Scientist: The starting design is a 69-residue minibinder: MNLSDADVDALIAEYDAHVATVDPRDPEGRAKIEQAIEILRNRFRGGTDPGSQRILRYTDQLEALLDRA

Its target is a SHOCT domain-containing protein from Comamonadaceae: MEEEIQEILATYRSSVHDDKIFFHPHIPPKKLANAISEFGGNDGADDVLALIDNTVFGNAKDGLLLTRSALHVHNIMETPFHVLLSDVKDVQFQEGRLESLMTINGTYVFRSNVPKKSNAALFAEMLTAIVDTVKRHAPNASPAQRAKESLRELKELFDEGLLTESEYTQKRQVLVAQI

Computed backbone of the complex, before any changes:
Amino acid sequence: MEEEIQEILATYRSSVHDDKIFFHPHIPPKKLANAISEFGGNDGADDVLALIDNTVFGNAKDGLLLTRSALHVHNIMETPFHVLLSDVKDVQFQEGRLESLMTINGTYVFRSNVPKKSNAALFAEMLTAIVDTVKRHAPNASPAQRAKESLRELKELFDEGLLTESEYTQKRQVLVAQI
Amino acid sequence: MNLSDADVDALIAEYDAHVATVDPRDPEGRAKIEQAIEILRNRFRGGTDPGSQRILRYTDQLEALLDRA
């Protein structure tokens, strides 16, 4: 699990170039300290994998922290909240003109307005991949639930042209039998 | 929206402290203040509660500061 998450982080770290989005180990210490103090909850600076600074003036008191265990969010003038990664079922991103919305589990919303929209969208894609990895390794996940997630991934590989029709059909049969 | 006067006071004080460190005649400084106005207006536009209205009036004060620069 951790190795897969680190591979996902490495992939997106190389693609996300924004002066408001930072990845361990290159998170500015003052921004990190501010974010942890304001909305880090029980997680410490050593737990942080990535930070979105959603402030105009760069103090990082509003934004998003991805830690090893949770997503922590502080929107301007709202109470900070967090969602354990193991409790995240989906992450949806809706781009807008004045702000973009990153919605977790249909109800928890991060309002992104300072980072570049395309970079915030890439970050949401990364979170989805991380959440899917966590779901596959969940202690409570049934074989059927793991097979369902693997079927979604298999479909994506096929649609991208990375699998032949024969390979897709054969692998799909194995996964469906596990449901 | 449930904004206390204390929450609004804290927001305005924080923004004033940052704005005081920025030169509004400098293009980068002006752009930061303009972005702050846009974010606050987008978040609180349509709010009828006194707290939202105070924040929107604050954005008008920031705009006037830019117009004087």
């Amino acid at each position: 699990m951790e190795e897969e998450i680190q591979e996902i982080l490495a992939t997106y770290r190389s693609s996300v170039h924004d002066d408001k989005i930072f990845f361990h180990p290159h998170i500015p210490p003052k921004k990190l300290a501010n974010a942890i103090s304001e909305f880090g909850g029980n997680d410490g600076a050593d737990d942080v994998l990535a930070l979105i600074d959603n402030t105009v003036f760069g103090n990082a008191k509003d934004g998003l922290l991805l830690t090893r265990s949770a997503l922590h969010v502080h929107n301007i003038m709202e109470t900070p909240f967090h969602v354990l990664l193991s409790d995240v079922k989906d992450v949806q991103f809706q781009e807008g003109r004045l702000e973009s919305l990153m919605t977790i589990n249909g109800t928890y919303v991060f309002r992104s307005n300072v980072p570049k929209k395309s970079n915030a969208a890439l970050f949401a894609e990364m979170l989805t991949a991380i959440v899917d990895t966590v779901k596959r390794h969940a202690p409570n996940a049934s074989p059927a639930q793991r097979a369902k997630e693997s079927l979604r991934e298999l479909k994506e590989l096929f649609d991208e042209g990375l699998l032949t029709e024969s390979e897709y059909t054969q692998k799909r049969q194995v996964l469906v039998a596990q449901i | 929206m449930n904004l206390s006067d204390a929450d609004v006071d804290a927001l305005i004080a924080e923004y004033d402290a940052h704005v005081a460190t920025v030169d509004p005649r400098d293009p980068e400084g002006r752009a930061k203040i303009e972005q702050a106005i846009e974010i606050l207006r987008n978040r609180f536009r349509g709010g009828t509660d006194p707290g939202s209205q105070r924040i929107l009036r604050y954005t008008d004060q920031l705009e006037a500061l830019l117009d004087r620069a």

How does the binder sit?

Colleague: Its first two helices lie mostly against target loops. Binder residues Y15, H18, V22, K32, Q35 and A36 gather around the target's V56 and F57, while L3, L11, R43 and F44 cover its I76 and M77. Helix 2 also reaches target L98 and N113. Every verdict on binding comes from an interface prediction, so structures and outcomes alike are computed, not measured.

Scientist: Binder R43, in helix 2, touches target I76, forms a salt bridge with E78 and lies near the positive R111. How would you describe the impact of R43M on binding?

Colleague: Negative, most likely. The mutant cannot be placed reliably, so its contacts are unknown. Methionine would remove any repulsion from target R111, but losing arginine's polar interactions probably costs more.

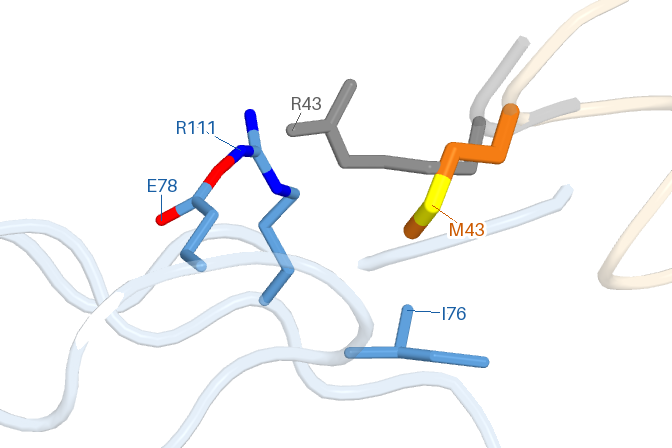
R43M is shown with the old side chain in gray, the new one in orange, and target I76, E78 and R111 in blue. Throughout, dashed lines are the polar contacts of just the one model drawn; the text counts only contacts that most of the models share.

Scientist: In the same helix, I39 rests against target N113. Does I39T improve recognition of the target?

Colleague: No, predicted recognition worsens, and no dependable binding arrangement emerges. Threonine is smaller and more polar, so it may fill this space poorly.

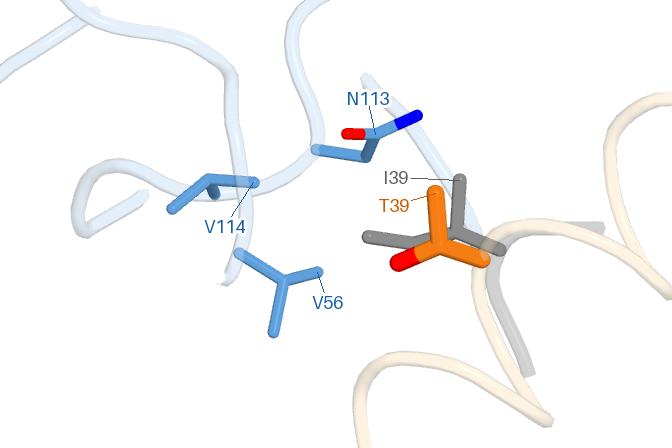
I39T is shown with target V56, N113 and V114.

Scientist: Binder K32, also in helix 2, lies against target V56 and F57. Evaluate the effect of K32L on affinity.

Colleague: No discernible effect is predicted. Leucine keeps the V56 contact but not F57, and binder E38 loses touch with target L98. Those contacts may contribute little. Neutral edits, like harmful ones, are not carried forward.

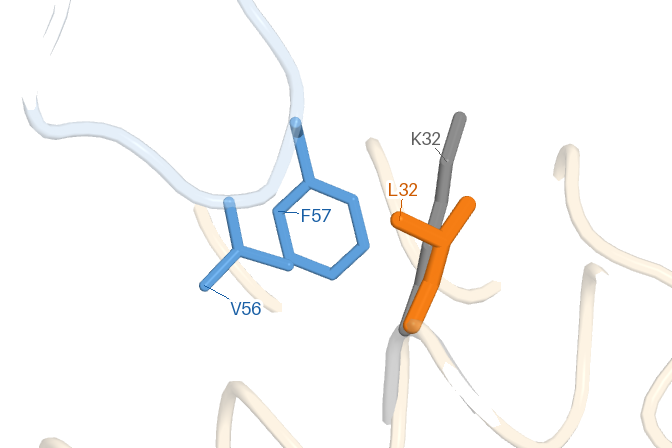
K32L appears beside target V56 and F57.

Scientist: E38Y replaces the helix 2 glutamate that touches target L98. What is its impact on binding?

Colleague: Negative, by the prediction. Tyrosine might seem a natural partner for leucine, but the mutant's placement is too uncertain for contacts to explain the decline.

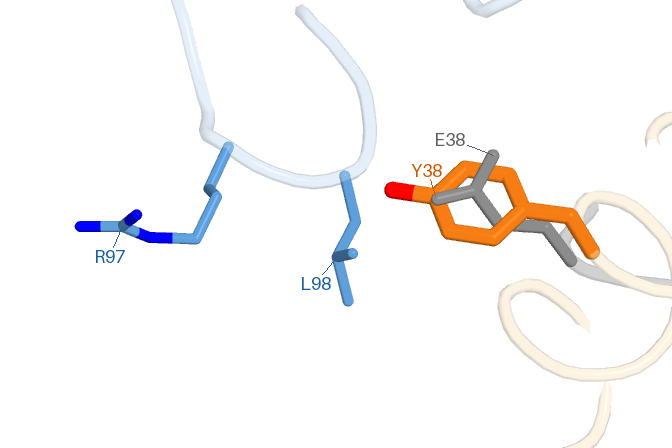
E38Y is shown with target R97 and L98.

Scientist: In helix 1, H18 touches target F57 and hydrogen-bonds to N59. Does H18D confer improved recognition?

Colleague: Yes, predicted recognition improves greatly, and this mutant becomes the parent sequence. Aspartate still touches F57 but lacks the bond to N59, while binder E14 gains a salt bridge with target K61. That bridge could help, or histidine may simply fit less well beside F57 than a smaller residue does.

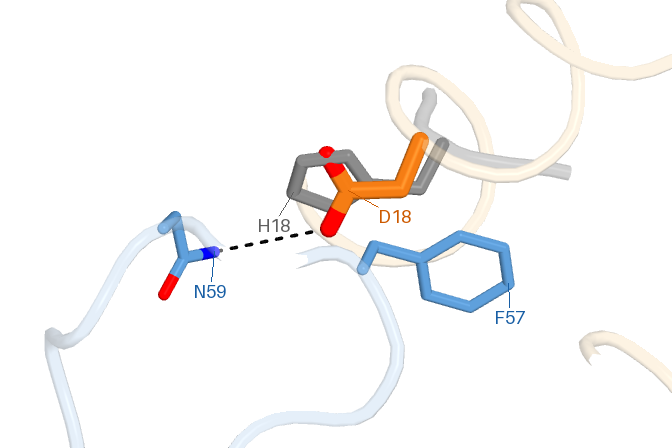
H18D appears with target F57 and N59.

Scientist: On that parent sequence, K32L and Q35L come together in helix 2. Both original residues touch target V56, and K32 also meets F57. What happens to affinity?

Colleague: Predicted affinity is about the same. The leucines keep those same partners, which suggests that the hydrocarbon portions of lysine and glutamine already provide the useful packing.

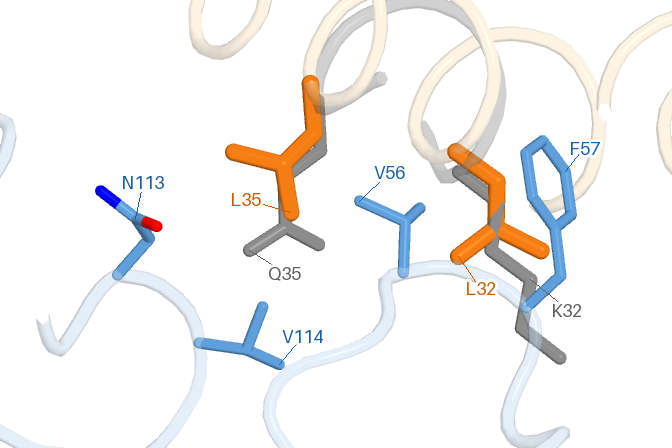
K32L and Q35L are shown with target V56, F57, N113 and V114.

Scientist: In the parent sequence, Y15 of helix 1 leans on target I76. How would you describe the impact of Y15H?

Colleague: Negligible, most likely. The smaller histidine only grazes I76, so close packing from this position seems dispensable, perhaps because other binder residues also cover that isoleucine.

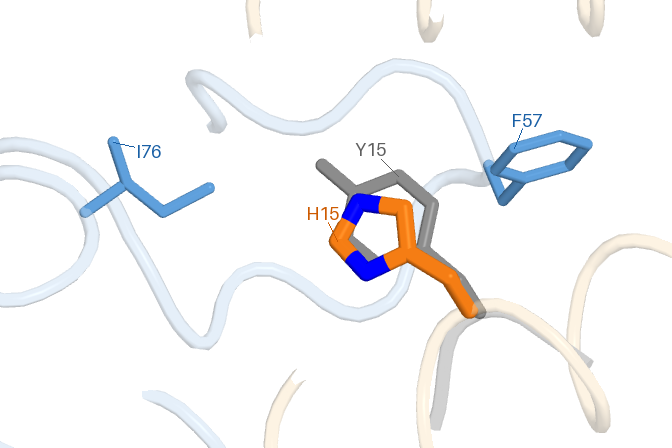
Y15H appears beside target F57 and I76.

Scientist: Binder V8 in helix 1 just brushes target M77, and Q35 in helix 2 contacts target V56. Do V8F and Q35W together improve recognition?

Colleague: No, computed recognition worsens. Phenylalanine settles against M77 and tryptophan reaches both V56 and V114 of the target, while the bridge from binder E14 to target K61 disappears. The added bulk may disturb how the helices sit, but neither edit can be blamed individually.

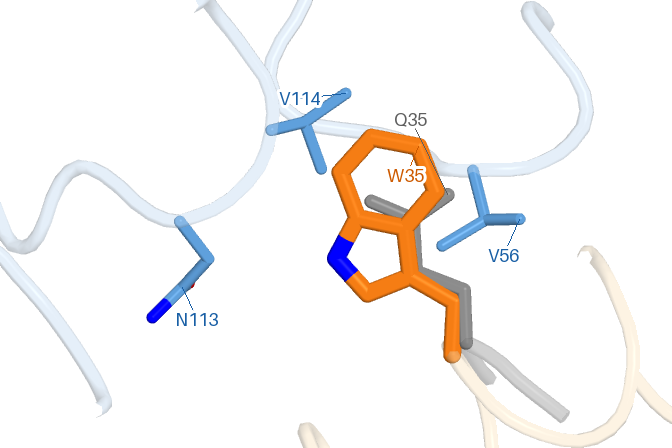
Q35W is shown with target V56, N113 and V114.

Scientist: V22, in a binder loop, touches target F57. Evaluate the effect of V22W on affinity.

Colleague: Affinity is predicted to decrease. Tryptophan still meets F57, and binder K32 gains a hydrogen bond to the backbone of target V56, but also comes near target K20. The large ring may force a local adjustment that brings those positive charges together.

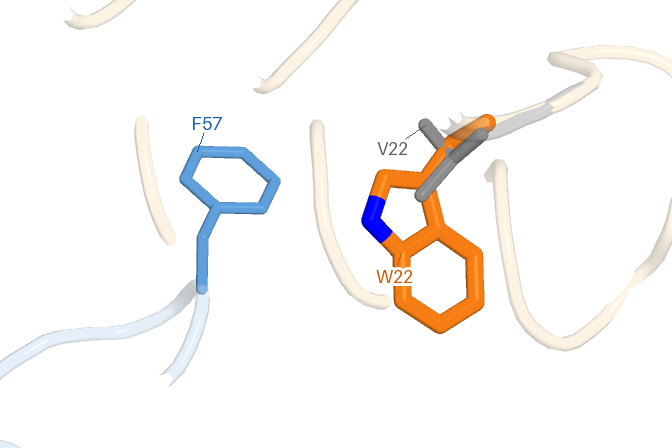
V22W appears next to target F57.

Scientist: K32Y puts a ring where the helix 2 lysine contacts target V56 and F57. How does that affect binding?

Colleague: Very negatively, most likely. Tyrosine touches the same two residues, so the contacts do not explain the large drop. Since leucine is tolerated, lost charge is an unlikely cause, and the broad, rigid ring may be the difficulty.

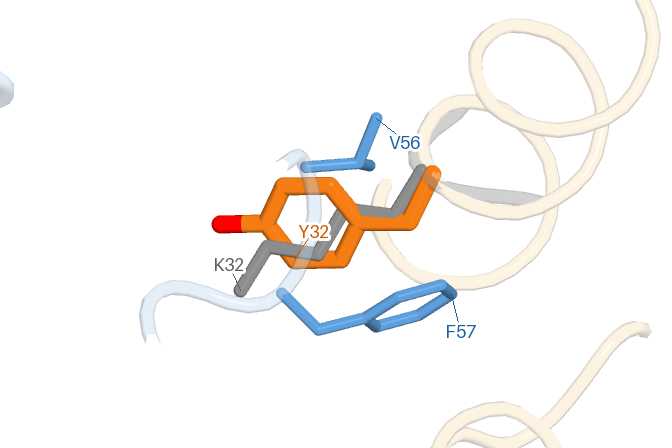
K32Y is shown with target V56 and F57.

Scientist: Binder L3, in the opening loop, meets target M77, and I39 in helix 2 meets target N113. Does pairing L3T with I39L improve recognition?

Colleague: No, predicted recognition is essentially unaffected. Both contacts persist, and binder D7 now touches M77 too. Leucine plausibly preserves the nonpolar bulk at position 39 that threonine lacks, although the two edits could be offsetting each other.

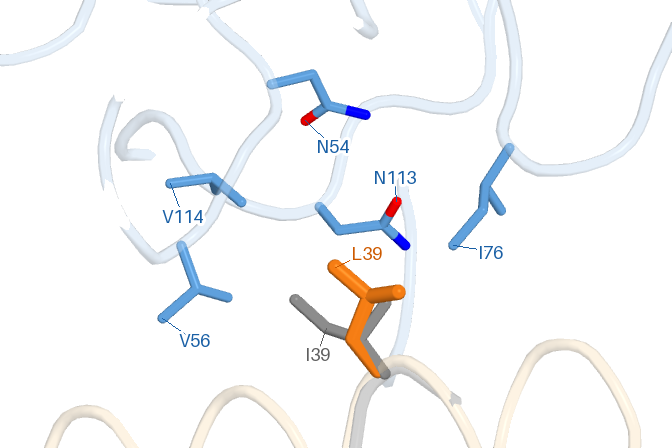
I39L appears among target N54, V56, I76, N113 and V114.

Scientist: D67, in the binder's third helix, has no lasting contact with the target. What does D67A do to affinity?

Colleague: Nothing discernible, according to the prediction. Alanine does not engage the target either, and the position is probably too remote for its charge to matter.

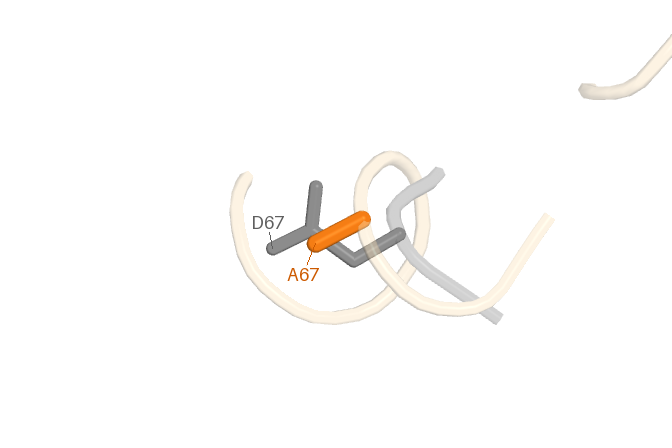
D67A is shown with no target residue near enough to draw.

Scientist: N42, in helix 2 of the parent sequence, rests on target L98. How would you describe the impact of N42D?

Colleague: Negligible, most likely. Aspartate keeps the L98 contact but puts a negative charge near target E99, and binder E14 loses its bridge to target K61. Apparently neither change carries much weight.

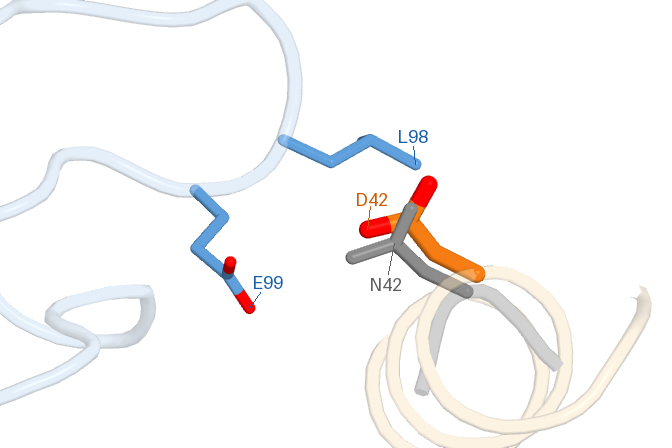
N42D is shown with target L98 and E99.

Scientist: Does N42T, replacing that same asparagine against target L98, give better recognition?

Colleague: No, modelled recognition stays about level. Threonine also touches L98, so this contact seems to accept several small polar side chains regardless of their exact shape.

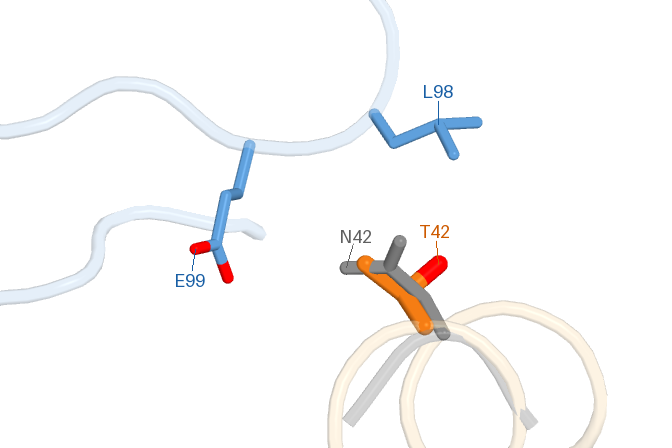
N42T appears beside target L98 and E99.

Scientist: Binder D18, in helix 1, lies against target F57. Evaluate the effect of D18A on affinity.

Colleague: No appreciable change is predicted, so aspartate stays. Alanine maintains the F57 contact, while the bridge between binder E14 and target K61 is lost. This suggests that the large gain from H18D owes more to removing histidine than to adding a negative charge or forming that bridge.

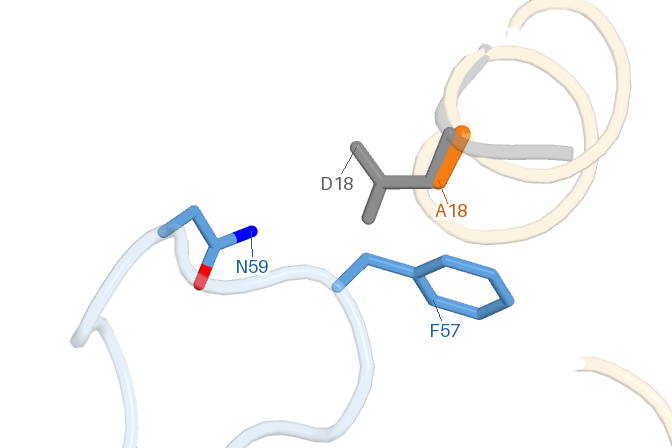
D18A is shown with target F57 and N59.

Scientist: In helix 2, A36 touches target F57, and L40 only skims target I76. What is the impact of A36V with L40F on binding?

Colleague: Positive, most likely, and both edits enter the parent sequence. Valine contacts target V56 as well as F57, and phenylalanine makes fuller contact with I76. The larger nonpolar side chains probably fill spare room against these hydrophobic residues, though their separate contributions are unknown.

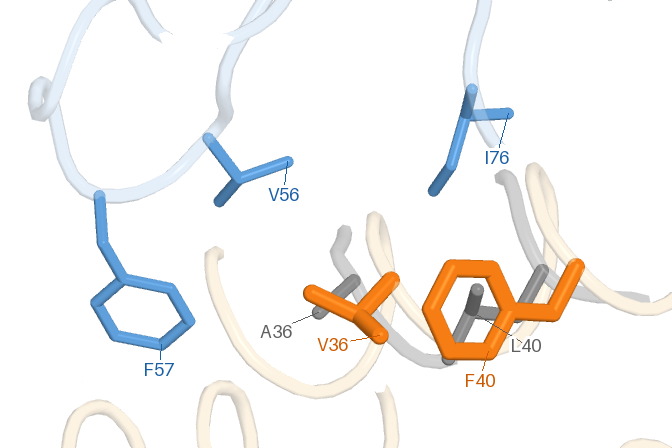
A36V and L40F appear with target V56, F57 and I76.

Scientist: Which design is best overall?

Colleague: The one carrying H18D, A36V and L40F. Its interface is modelled with confidence, and it is predicted to bind far better than the starting design.

Its sequence is: MNLSDADVDALIAEYDADVATVDPRDPEGRAKIEQVIEIFRNRFRGGTDPGSQRILRYTDQLEALLDRA

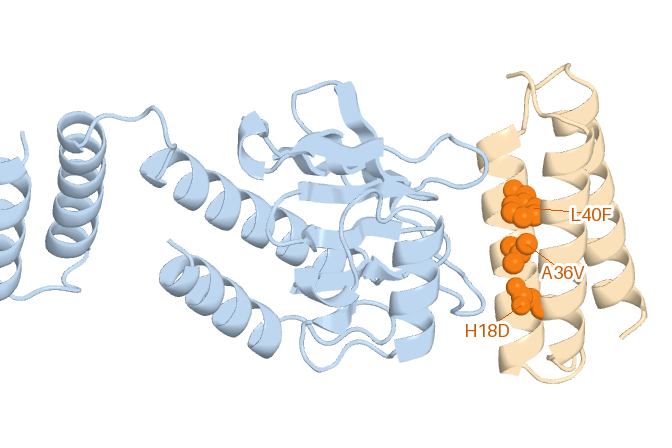
The final complex is shown with the target in pale blue, the binder in pale orange, and the side chains changed by H18D, A36V and L40F as orange spheres.

Scientist: What does this target want from a binder?

Colleague: The predictions favor well-fitted cover over two hydrophobic patches. Target V56 and F57 are surrounded by binder D18, V19, V22, K32, Q35 and V36. Target I76 and M77 are covered by binder L3, L11, Y15, F40, R43 and F44. The preferred choices are a small residue at binder position 18, either aspartate or alanine, and valine at 36 together with phenylalanine at 40.

They also favor an aliphatic side chain of isoleucine's size at 39, facing target N113, and arginine at 43, which in the final design hydrogen-bonds to the backbone of target I76. Binder E14 supplies a hydrogen bond to target N59, while binder positions 15, 42 and 67 tolerate the replacements tried.

The predictions argue against histidine at 18, threonine at 39 and methionine at 43. They also disfavor tryptophan at 22, tyrosine at 38 and especially at 32, and the pairing of V8F with Q35W. Extra bulk appears to help only where the interface has room for it.